The target is the crossover junction endodeoxyribonuclease RuvC from Nitrospirota.

Target sequence: MRILGIDPGSIKCGYGLIEATTPNPSLFYLSSGRIILSARKPLHIRLQELYTSLIDVISEYKPDEIVIEKIFFAKSVRVALSLGHTRGVVLLAASLTGIPIYEYSALEVKKAVVGYGRADKNQVQKLVKEILNIKHLLSSDSADAIALAICHANTKQIQHPSPIYRFTKQI

Starting antibody Fv, with VH and VL each numbered sequentially: VH: EVQLQQSGPELVQPGASVKISCKTSGYEVPILVSHWVKQSHGKSLEWIGGINLIVGRTSYKQSFKDKATLTVDKSSSTAYMELNSLTSEDSAVYYCATIGLVYWGQGTLVTVSA VL: DILLTQSPAILSVSPGERVSFSCRASQSVDDDLHWFQQRINGSPRLLIEYASRLVSGIPSRFSGSGSGTDFTLTINSVESEDIADYYCQQDSYGSITFGSGTKLEIK

Backbone model:
């Protein structure tokens, strides 16, 4: 099973792909990266580029599930709206490709990876690399996206979370 | 199904050490964190510490830092807790638990003869 | 460490009654508070996670509410199998603590 974590931001969108295997349980790092949303371009162009890049990632890696961070009230209305726009593009991409999408809070992600909810971001990033035996440098956005995917894999084996939206076969 | 199997009851003398095992099976994803909890008879649960089963990094409650040692054997998916310099106050049931304290072992009774 | 104060120490109710368990944290834990049941000679069993999320396989008569410092576990209609000790638990601030517990008795 392939799980794609997405960490949408206003300037950068991190992604991370892992594979969980059975019957020999293992987590494998497959890929990660960033999609740069140039602030010099109009919003509608940035969202188009995000969508196109996400579809390319989905087409290349064929994830079975997509995971994003739950909406949280940001310090400013501008940041909250920007996160809403990029989240909407992720939801659109998942809907058009028929891939179920799940969400987790930052608290849930930190607990799954570190073991308690107020772990600092450096602890999460360090453990992500160690858990998956990643030898190269990761951006913070990519590490956060991978952490979402690990959290989902871990959560599925103890709960059966419903996706944010259930897809009907409408293609 | 994730299952945690702990080693059997221990009857020990004061001043001795004991090593309790906790073997995890039935998981579909490698178990990341395991916790240890003490419960004295008729009392509440008390967290001892936790260990990352992939890398062996530990965290302890301050009162247990000199009492307990957590280790892991990655090849067998077995976590261990060693309690040293036992006294009657260490007589309790000890649990291992994992995945956000969702799965618990059956408990290991440690009795320190007075 | 964060102190979790549970009240009352003992609840005694009749079958079919609604019962509520209180847990107060010494400082805010947001929604990072969980509820456990422990029957006699049993291991702890997670009932509610993140203040209000019912764990899979737990009967729907159990519910949780609250955030910050004040939390409530509720059983809408108590059954005889609910005789147990109930603990709240938090795992913020790099440590894990449990409340002192509330014993549920059936009259």
């Amino acid at each position: 099973m392939r799980i794609l974590g997405i960490d949408p931001g206003s300037i950068k969108c991190g992604y991370g792909l892992i594979e969980a295997t059975t019957p020999n349980p293992s987590l494998f790092y497959l890929s990660s990266g960033r999609i740069i949303l140039s602030a010099r371009k109009p919003l509608h162009i940035r969202l188009q580029e995000l969508y196109t890049s996400l579809i390319d990632v989905i087409s290349e890696y064929k994830p079975d599930e997509i995971v994003i961070e739950k909406i949280f009230f940001a310090k400013s209305v501008r940041v909250a709206l920007s996160l809403g726009h990029t989240r909407g593009v992720v939801l659109l991409a998942a809907s058009l490709t028929g891939i179920p999408i799940y969400e987790y809070s930052a608290l849930e992600v930190k607990k799954a990876v570190v073991g308690y909810g107020r772990a600092d971001k450096n602890q999460v990033q360090k453990l992500v690399k160690e858990i998956l035996n990643i030898k190269h440098l990761l951006s913070s956005d990519s590490a956060d996206a991978i952490a979402l995917a690990i959290c989902h894999a871990n959560t599925k084996q103890i709960q059966h979370p419903s996706p944010i939206y259930r897809f009907t076969k409408q293609i | 199904e994730v299952q945690l199997q702990q080693s059997g009851p221990e009857l020990v003398q004061p001043g001795a050490s004991v090593k309790i095992s906790c073997k995890t099976s039935g998981y579909e994803v490698p178990i990341l964190v395991s916790h240890w909890v003490k419960q004295s008879h008729g009392k509440s649960l008390e967290w001892i510490g936790g260990i990352n089963l992939i890398v062996g990094r530990t965290s302890y409650k301050q009162s247990f830092k000199d009492k307990a040692t957590l280790t892991v054997d990655k090849s067998s998916s077995t976590a261990y807790m060693e309690l040293n310099s036992l006294t009657s106050e260490d007589s309790a049931v000890y649990y291992c638990a994992t995945i956000g304290l969702v799965y618990w072992g059956q408990g290991t009774l440690v009795t320190v003869s007075a | 460490d964060i102190l979790l104060t549970q009240s009352p120490a003992i609840l005694s109710v009749s079958p079919g009654e609604r019962v509520s368990f209180s847990c107060r944290a010494s400082q805010s834990v947001d929604d990072d508070l969980h509820w456990f049941q422990q029957r006699i000679n049993g291991s702890p069993r997670l009932l509610i996670e993140y203040a209000s999320r019912l764990v899979s396989g737990i009967p729907s008569r159990f519910s949780g509410s609250g955030s910050g410092t004040d939390f409530t576990l509720t059983i809408n209609s108590v059954e005889s199998e609910d005789i147990a000790d109930y603990y709240c638990q938090q795992d913020s601030y790099g440590s894990i603590t449990f409340g002192s517990g509330t014993k549920l008795e059936i009259k």

All structures and binding outcomes here are computed predictions, not laboratory measurements.

In the starting design, our first template, VH Tyr27 rests against target Pro25. What is the expected affinity change for the VH Y27L mutant?

Result: A large decrease, with no reliable bound pose. A flat aromatic ring probably suits the proline better than branched leucine does.

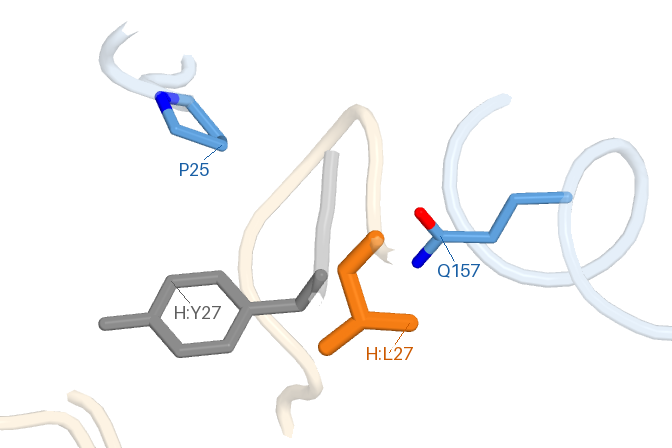
VH Y27L beside target Pro25 and Gln157, with the old side chain gray, the new one orange and target residues blue. Dashes in these pictures mark polar contacts in a single prediction; only those that persist from model to model count as bonds in the text.

VL Tyr93 lies against target Arg118. What is the expected binding outcome of VL Y93V?

Result: Probably unchanged binding, so tyrosine stays. Valine still meets Arg118, and VL Ile96 picks up target Tyr116, suggesting that this ring is dispensable.

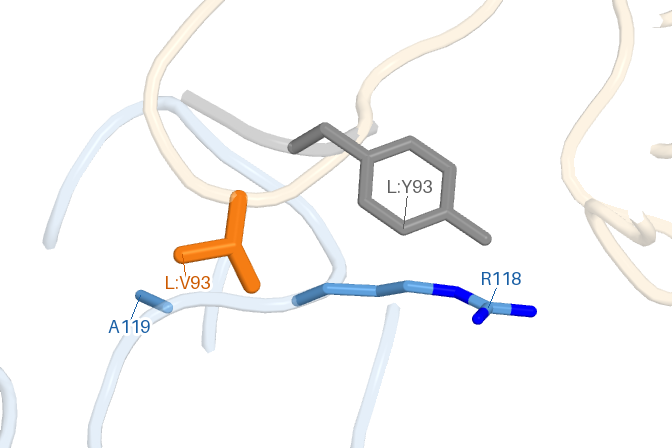
VL Y93V beside target Arg118 and Ala119.

VH Val102 contacts target Ile158, while VL Arg53 forms a salt bridge with target Glu108 near the like-charged Lys70. True or false: with VH V102Q and VL R53T, predicted binding falls below the template's.

Result: True, and the pose becomes uncertain. A polar group against isoleucine or the lost salt bridge could be responsible.

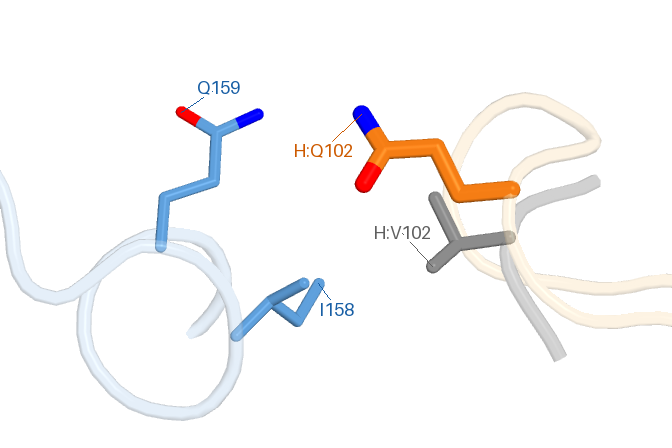
VH V102Q beside target Ile158 and Gln159.

VL Glu49 hydrogen-bonds to target Gln159. VL Asp91 pairs with target Lys111 and bonds backbone to backbone with Gly117. Were the binder to carry VL E49N/D91P, how would it fare?

Result: Likely worse than the template, with no dependable pose predicted. Proline may distort the backbone pairing, or the shorter asparagine may fail to reach Gln159.

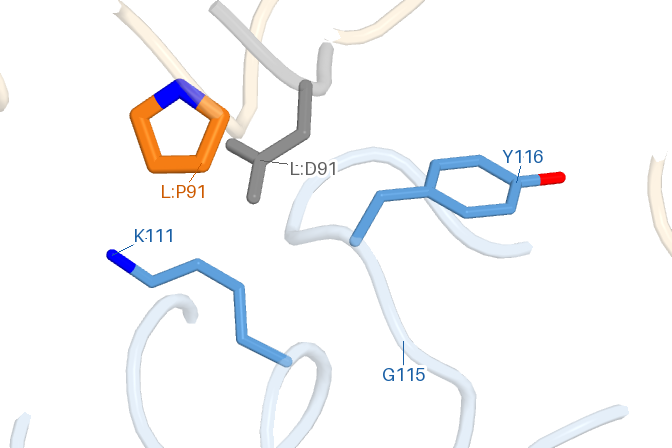
VL D91P beside target Lys111, Gly115 and Tyr116.

VL Asp32 also forms a salt bridge with target Lys111, and VL Tyr93 touches target Arg118. How is affinity expected to shift with VL D32Y/Y93L?

Result: Sharply downward, without a convincing pose. Since position 93 tolerates valine, trading the charged Asp32 for a bulky ring is the likelier cause.

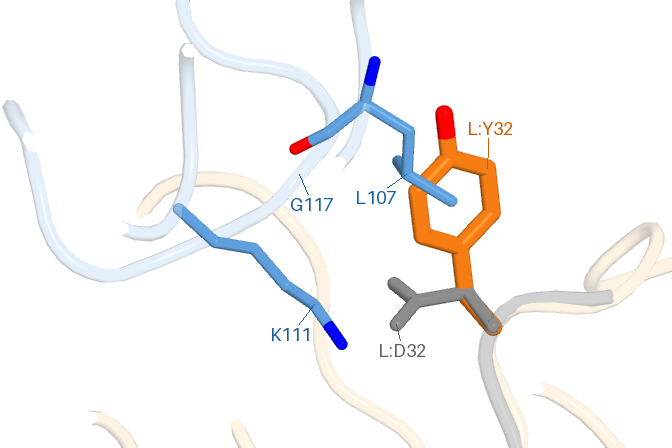
VL D32Y, laid onto the template's pose, beside target Leu107, Lys111 and Gly117.

VH Asn52 only grazes target Val113 and Leu127. What binding outcome should we expect from VH N52D?

Result: Probably much weaker binding, and no clear pose emerges. Aspartate is about the size of asparagine, so the cost plausibly comes from placing a charge among hydrophobic neighbors.

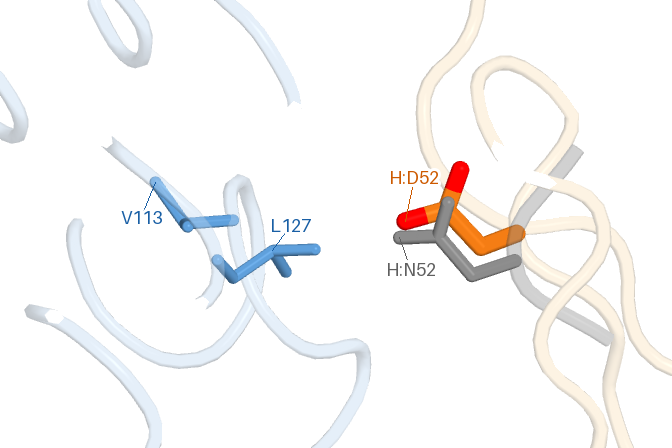
VH N52D beside target Val113 and Leu127.

VH Ile31 brushes target Gln157, VH Ile54 sits against target Ile131, and VL Ser28 and Val55 make no lasting contact. True or false: VH I31G/I54K with VL S28F/V55F weakens predicted binding.

Result: True, by a wide margin, leaving the pose unresolved. Lysine on a hydrophobic patch or a loop loosened by glycine might explain it, but the four changes cannot be separated.

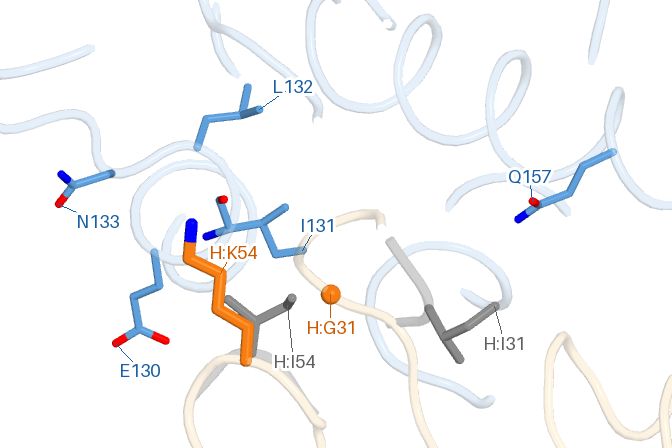
VH I31G/I54K, laid onto the template's pose, near target Glu130, Ile131 and Gln157.

VH Ile31 has only that light contact with target Gln157. How would a binder carrying VH I31R alone fare?

Result: Likely far worse, with no trustworthy pose predicted. The small original contact does not explain this; perhaps a long, charged side chain cannot fit here.

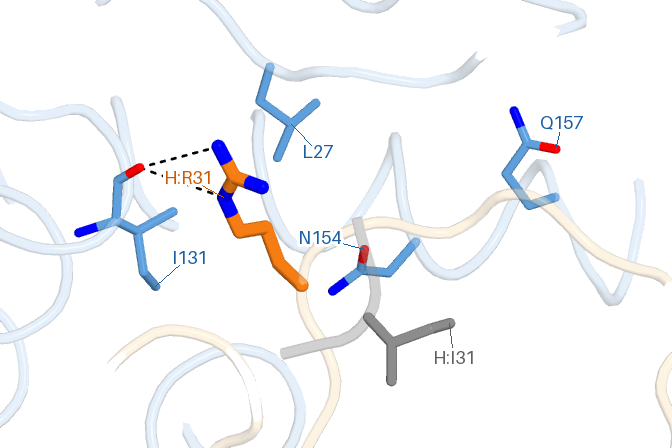
VH I31R near target Leu27, Ile131, Asn154 and Gln157.

VH Ile99 nestles against target Gln157 and Ile158. What is the expected affinity change for VH I99F?

Result: An increase, and this mutant becomes the template. Phenylalanine keeps both contacts and reaches target Asn154, perhaps filling the space along this helix better. Nearby, VH Val2 gains target Gln157, while VH Tyr103 loses Ile158.

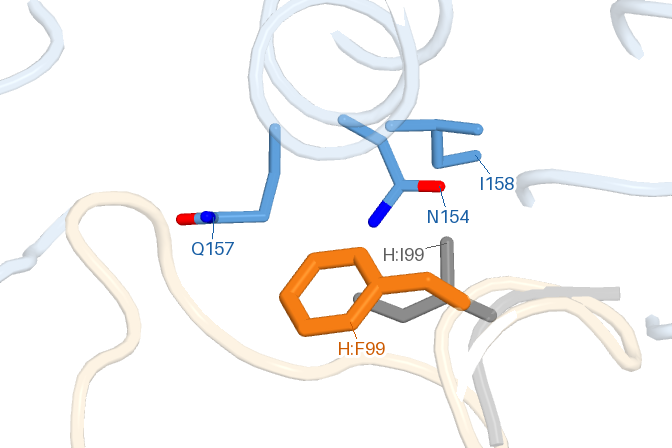
VH I99F beside target Asn154, Gln157 and Ile158.

VH Val29 touches target Ala153 and Gln157, and its backbone hydrogen-bonds to the latter. What is the expected binding outcome of VH V29F?

Result: Probably no real difference, so valine stays. The ring adds target Met1, Ala20 and Lys156, but VL His34 loses its hydrogen bond to target Lys111, possibly offsetting the gain.

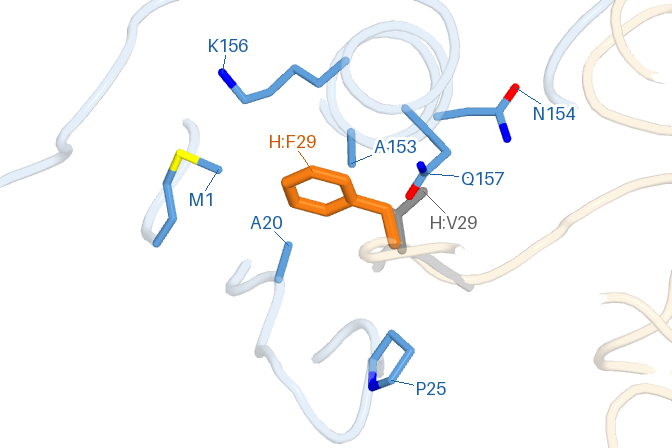
VH V29F among target Met1, Ala20, Ala153, Lys156 and Gln157.

VH Asn52 skims target Val113, Leu127 and Ile131, while VL Asp30 forms a salt bridge with target Arg118. True or false: with VH N52L and VL D30F, predicted binding drops.

Result: True, and steeply, with no settled pose. Leucine may lack a shape or polar group that the site needs, or phenylalanine may fit poorly near Arg118.

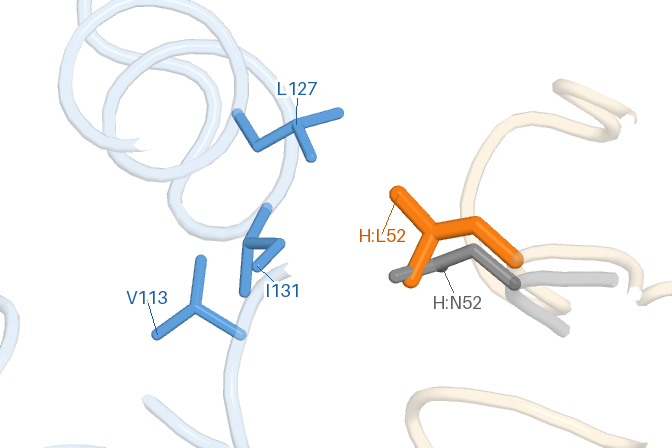
VH N52L beside target Val113, Leu127 and Ile131.

VH Asn52 still has only those glancing contacts, and VH Gly100 has no steady partner. Were the binder to carry VH N52H/G100N, how would it compare?

Result: It is predicted to bind better, and both changes join the template. His52 hydrogen-bonds to the backbone of target Val113 and leans on Ile131, while Asn100 meets target Lys111. Histidine may suit this spot by offering both a ring and a hydrogen bond, though either change could supply the gain.

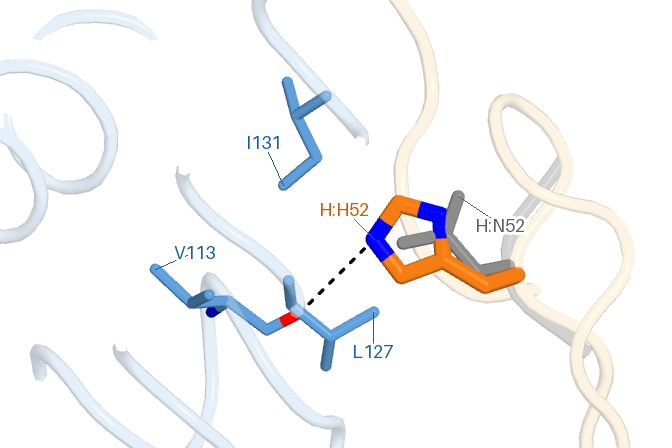
VH N52H beside target Val113, Leu127 and Ile131.

VH Phe99 covers target Asn154, Gln157 and Ile158. What affinity change is expected from reverting it with VH F99I?

Result: None to speak of, and phenylalanine stays. Isoleucine gives up Asn154 and VH Val2 loses Gln157, but VH Val29 picks up target Leu27. The ring's earlier advantage seems to depend on its surroundings, which now include VH His52 and Asn100.

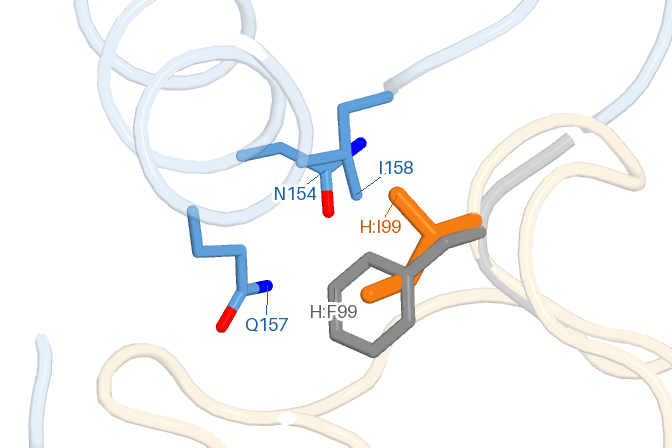
VH F99I beside target Asn154, Gln157 and Ile158.

VL Arg53 pairs with target Glu108 near Lys70, and VL Tyr93 lies along target Arg118. What is the expected outcome of VL R53Y/Y93M?

Result: Probably diminished binding. Tyr53 finds no stable partner, and Met93 scarcely reaches Arg118. VL Asp30 also loses its salt bridge to Arg118, and VL Tyr50 its contact with target Lys111. These losses apparently outweigh any relief from repulsion by Lys70.

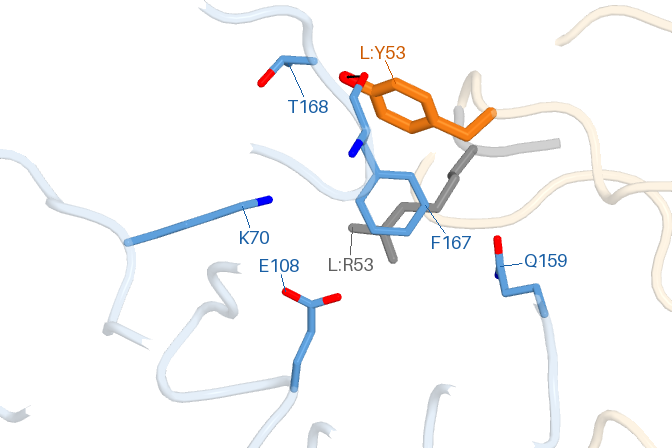
VL R53Y near target Lys70, Glu108 and Gln159.

VH Val55 contacts target Leu127 and Glu130, and VH Phe99 still spans target Asn154, Gln157 and Ile158. True or false: VH V55T/F99I lowers predicted affinity.

Result: False; it is about the same, and the template stands. Threonine keeps valine's contacts, probably because their shapes are alike. Ile99 again lacks Asn154, while VL Ser92 gains a backbone hydrogen bond with target Arg118.

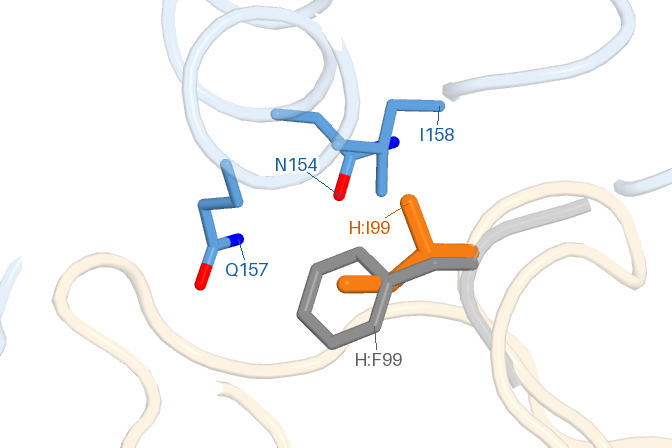
VH F99I with target Asn154, Gln157 and Ile158.

VL Val55 makes no consistent contact, and VL Gly94 just brushes target Tyr116. How would the binder fare with VL V55L/G94E?

Result: Better, according to the prediction, so both carry forward. Glu94 settles against Tyr116, Leu55 grazes target Gln159, and VL Ser92 swaps packing for hydrogen bonds with target Arg118. A firmer hold on this target loop may be the reason, although VH Val33 eases away from target Gly115.

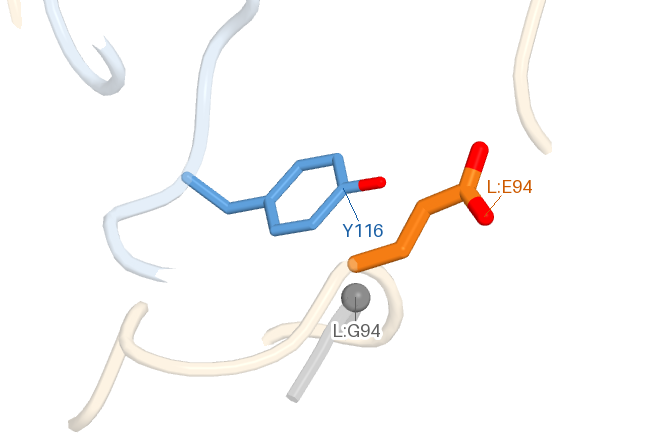
VL G94E beside target Tyr116.

VH Val29 touches target Ala153 and Gln157, and VH Val33 skims target Val114 and Gly115. VL Asp91 bonds with target Lys111 and Gly117, and VL Ser92 with target Arg118. What is the expected affinity change for VH V29F/V33L with VL D91G/S92F?

Result: An increase, making this the template. Phe29 adds target Ala20 and Lys156, and Leu33 rests on Gly115. Gly91 gives up the Lys111 salt bridge but keeps the backbone bond to Gly117. Phe92 reaches target Leu107 and pairs with the backbones of Gly117 and Arg118.

VL Asp30 also loses its salt bridge, so better packing and backbone pairing seem to outweigh the lost charge pairs. No single change can take the credit, and VH V29F alone is neutral in an earlier template.

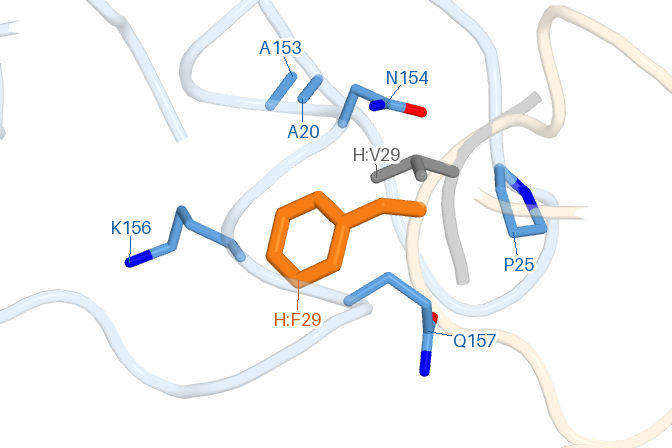
VH V29F among target Ala20, Ala153, Lys156 and Gln157.

That mutant is the best design overall, predicted to bind far better than the start. It carries VH V29F/V33L/N52H/I99F/G100N and VL V55L/D91G/S92F/G94E.

Final sequence: VH: EVQLQQSGPELVQPGASVKISCKTSGYEFPILLSHWVKQSHGKSLEWIGGIHLIVGRTSYKQSFKDKATLTVDKSSSTAYMELNSLTSEDSAVYYCATFNLVYWGQGTLVTVSA VL: DILLTQSPAILSVSPGERVSFSCRASQSVDDDLHWFQQRINGSPRLLIEYASRLLSGIPSRFSGSGSGTDFTLTINSVESEDIADYYCQQGFYESITFGSGTKLEIK

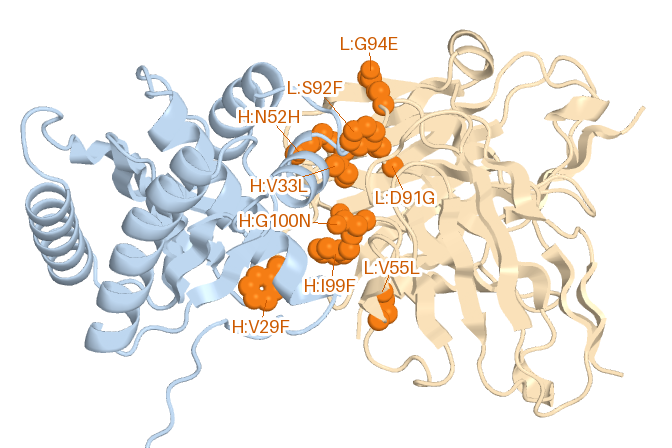
The final complex, with the target pale blue, the binder pale orange and side chains that differ from the start as orange spheres.

So what does RuvC want from a binder? Around target Pro25 and the helix from Ala153 to Ile158, the predictions favor mostly nonpolar packing: an aromatic ring at VH 27 and hydrophobic side chains at VH 29, 31, 99 and 102. Phenylalanine fits at VH 29 and 99 but does not appear essential. Near target Val113, Leu127 and Ile131, they favor histidine at VH 52 (tested together with VH Asn100), isoleucine at VH 54, and valine or threonine at VH 55.

On the light chain, the favored designs keep Asp32 opposite target Lys111, Arg53 opposite target Glu108 and Glu49 opposite target Gln159. VL 91 to 94 follow the target's Tyr116 to Arg118 loop through backbone hydrogen bonds and packing, best served here by glycine, phenylalanine, tyrosine and glutamate.

The predictions argue most directly against leucine at VH 27, arginine at VH 31 and aspartate at VH 52. Proline at VL 91, aromatic rings at VL 30, 32 or 53, leucine at VH 52 and polar replacements at VH 54 or 102 also look risky, though each appears only alongside other changes.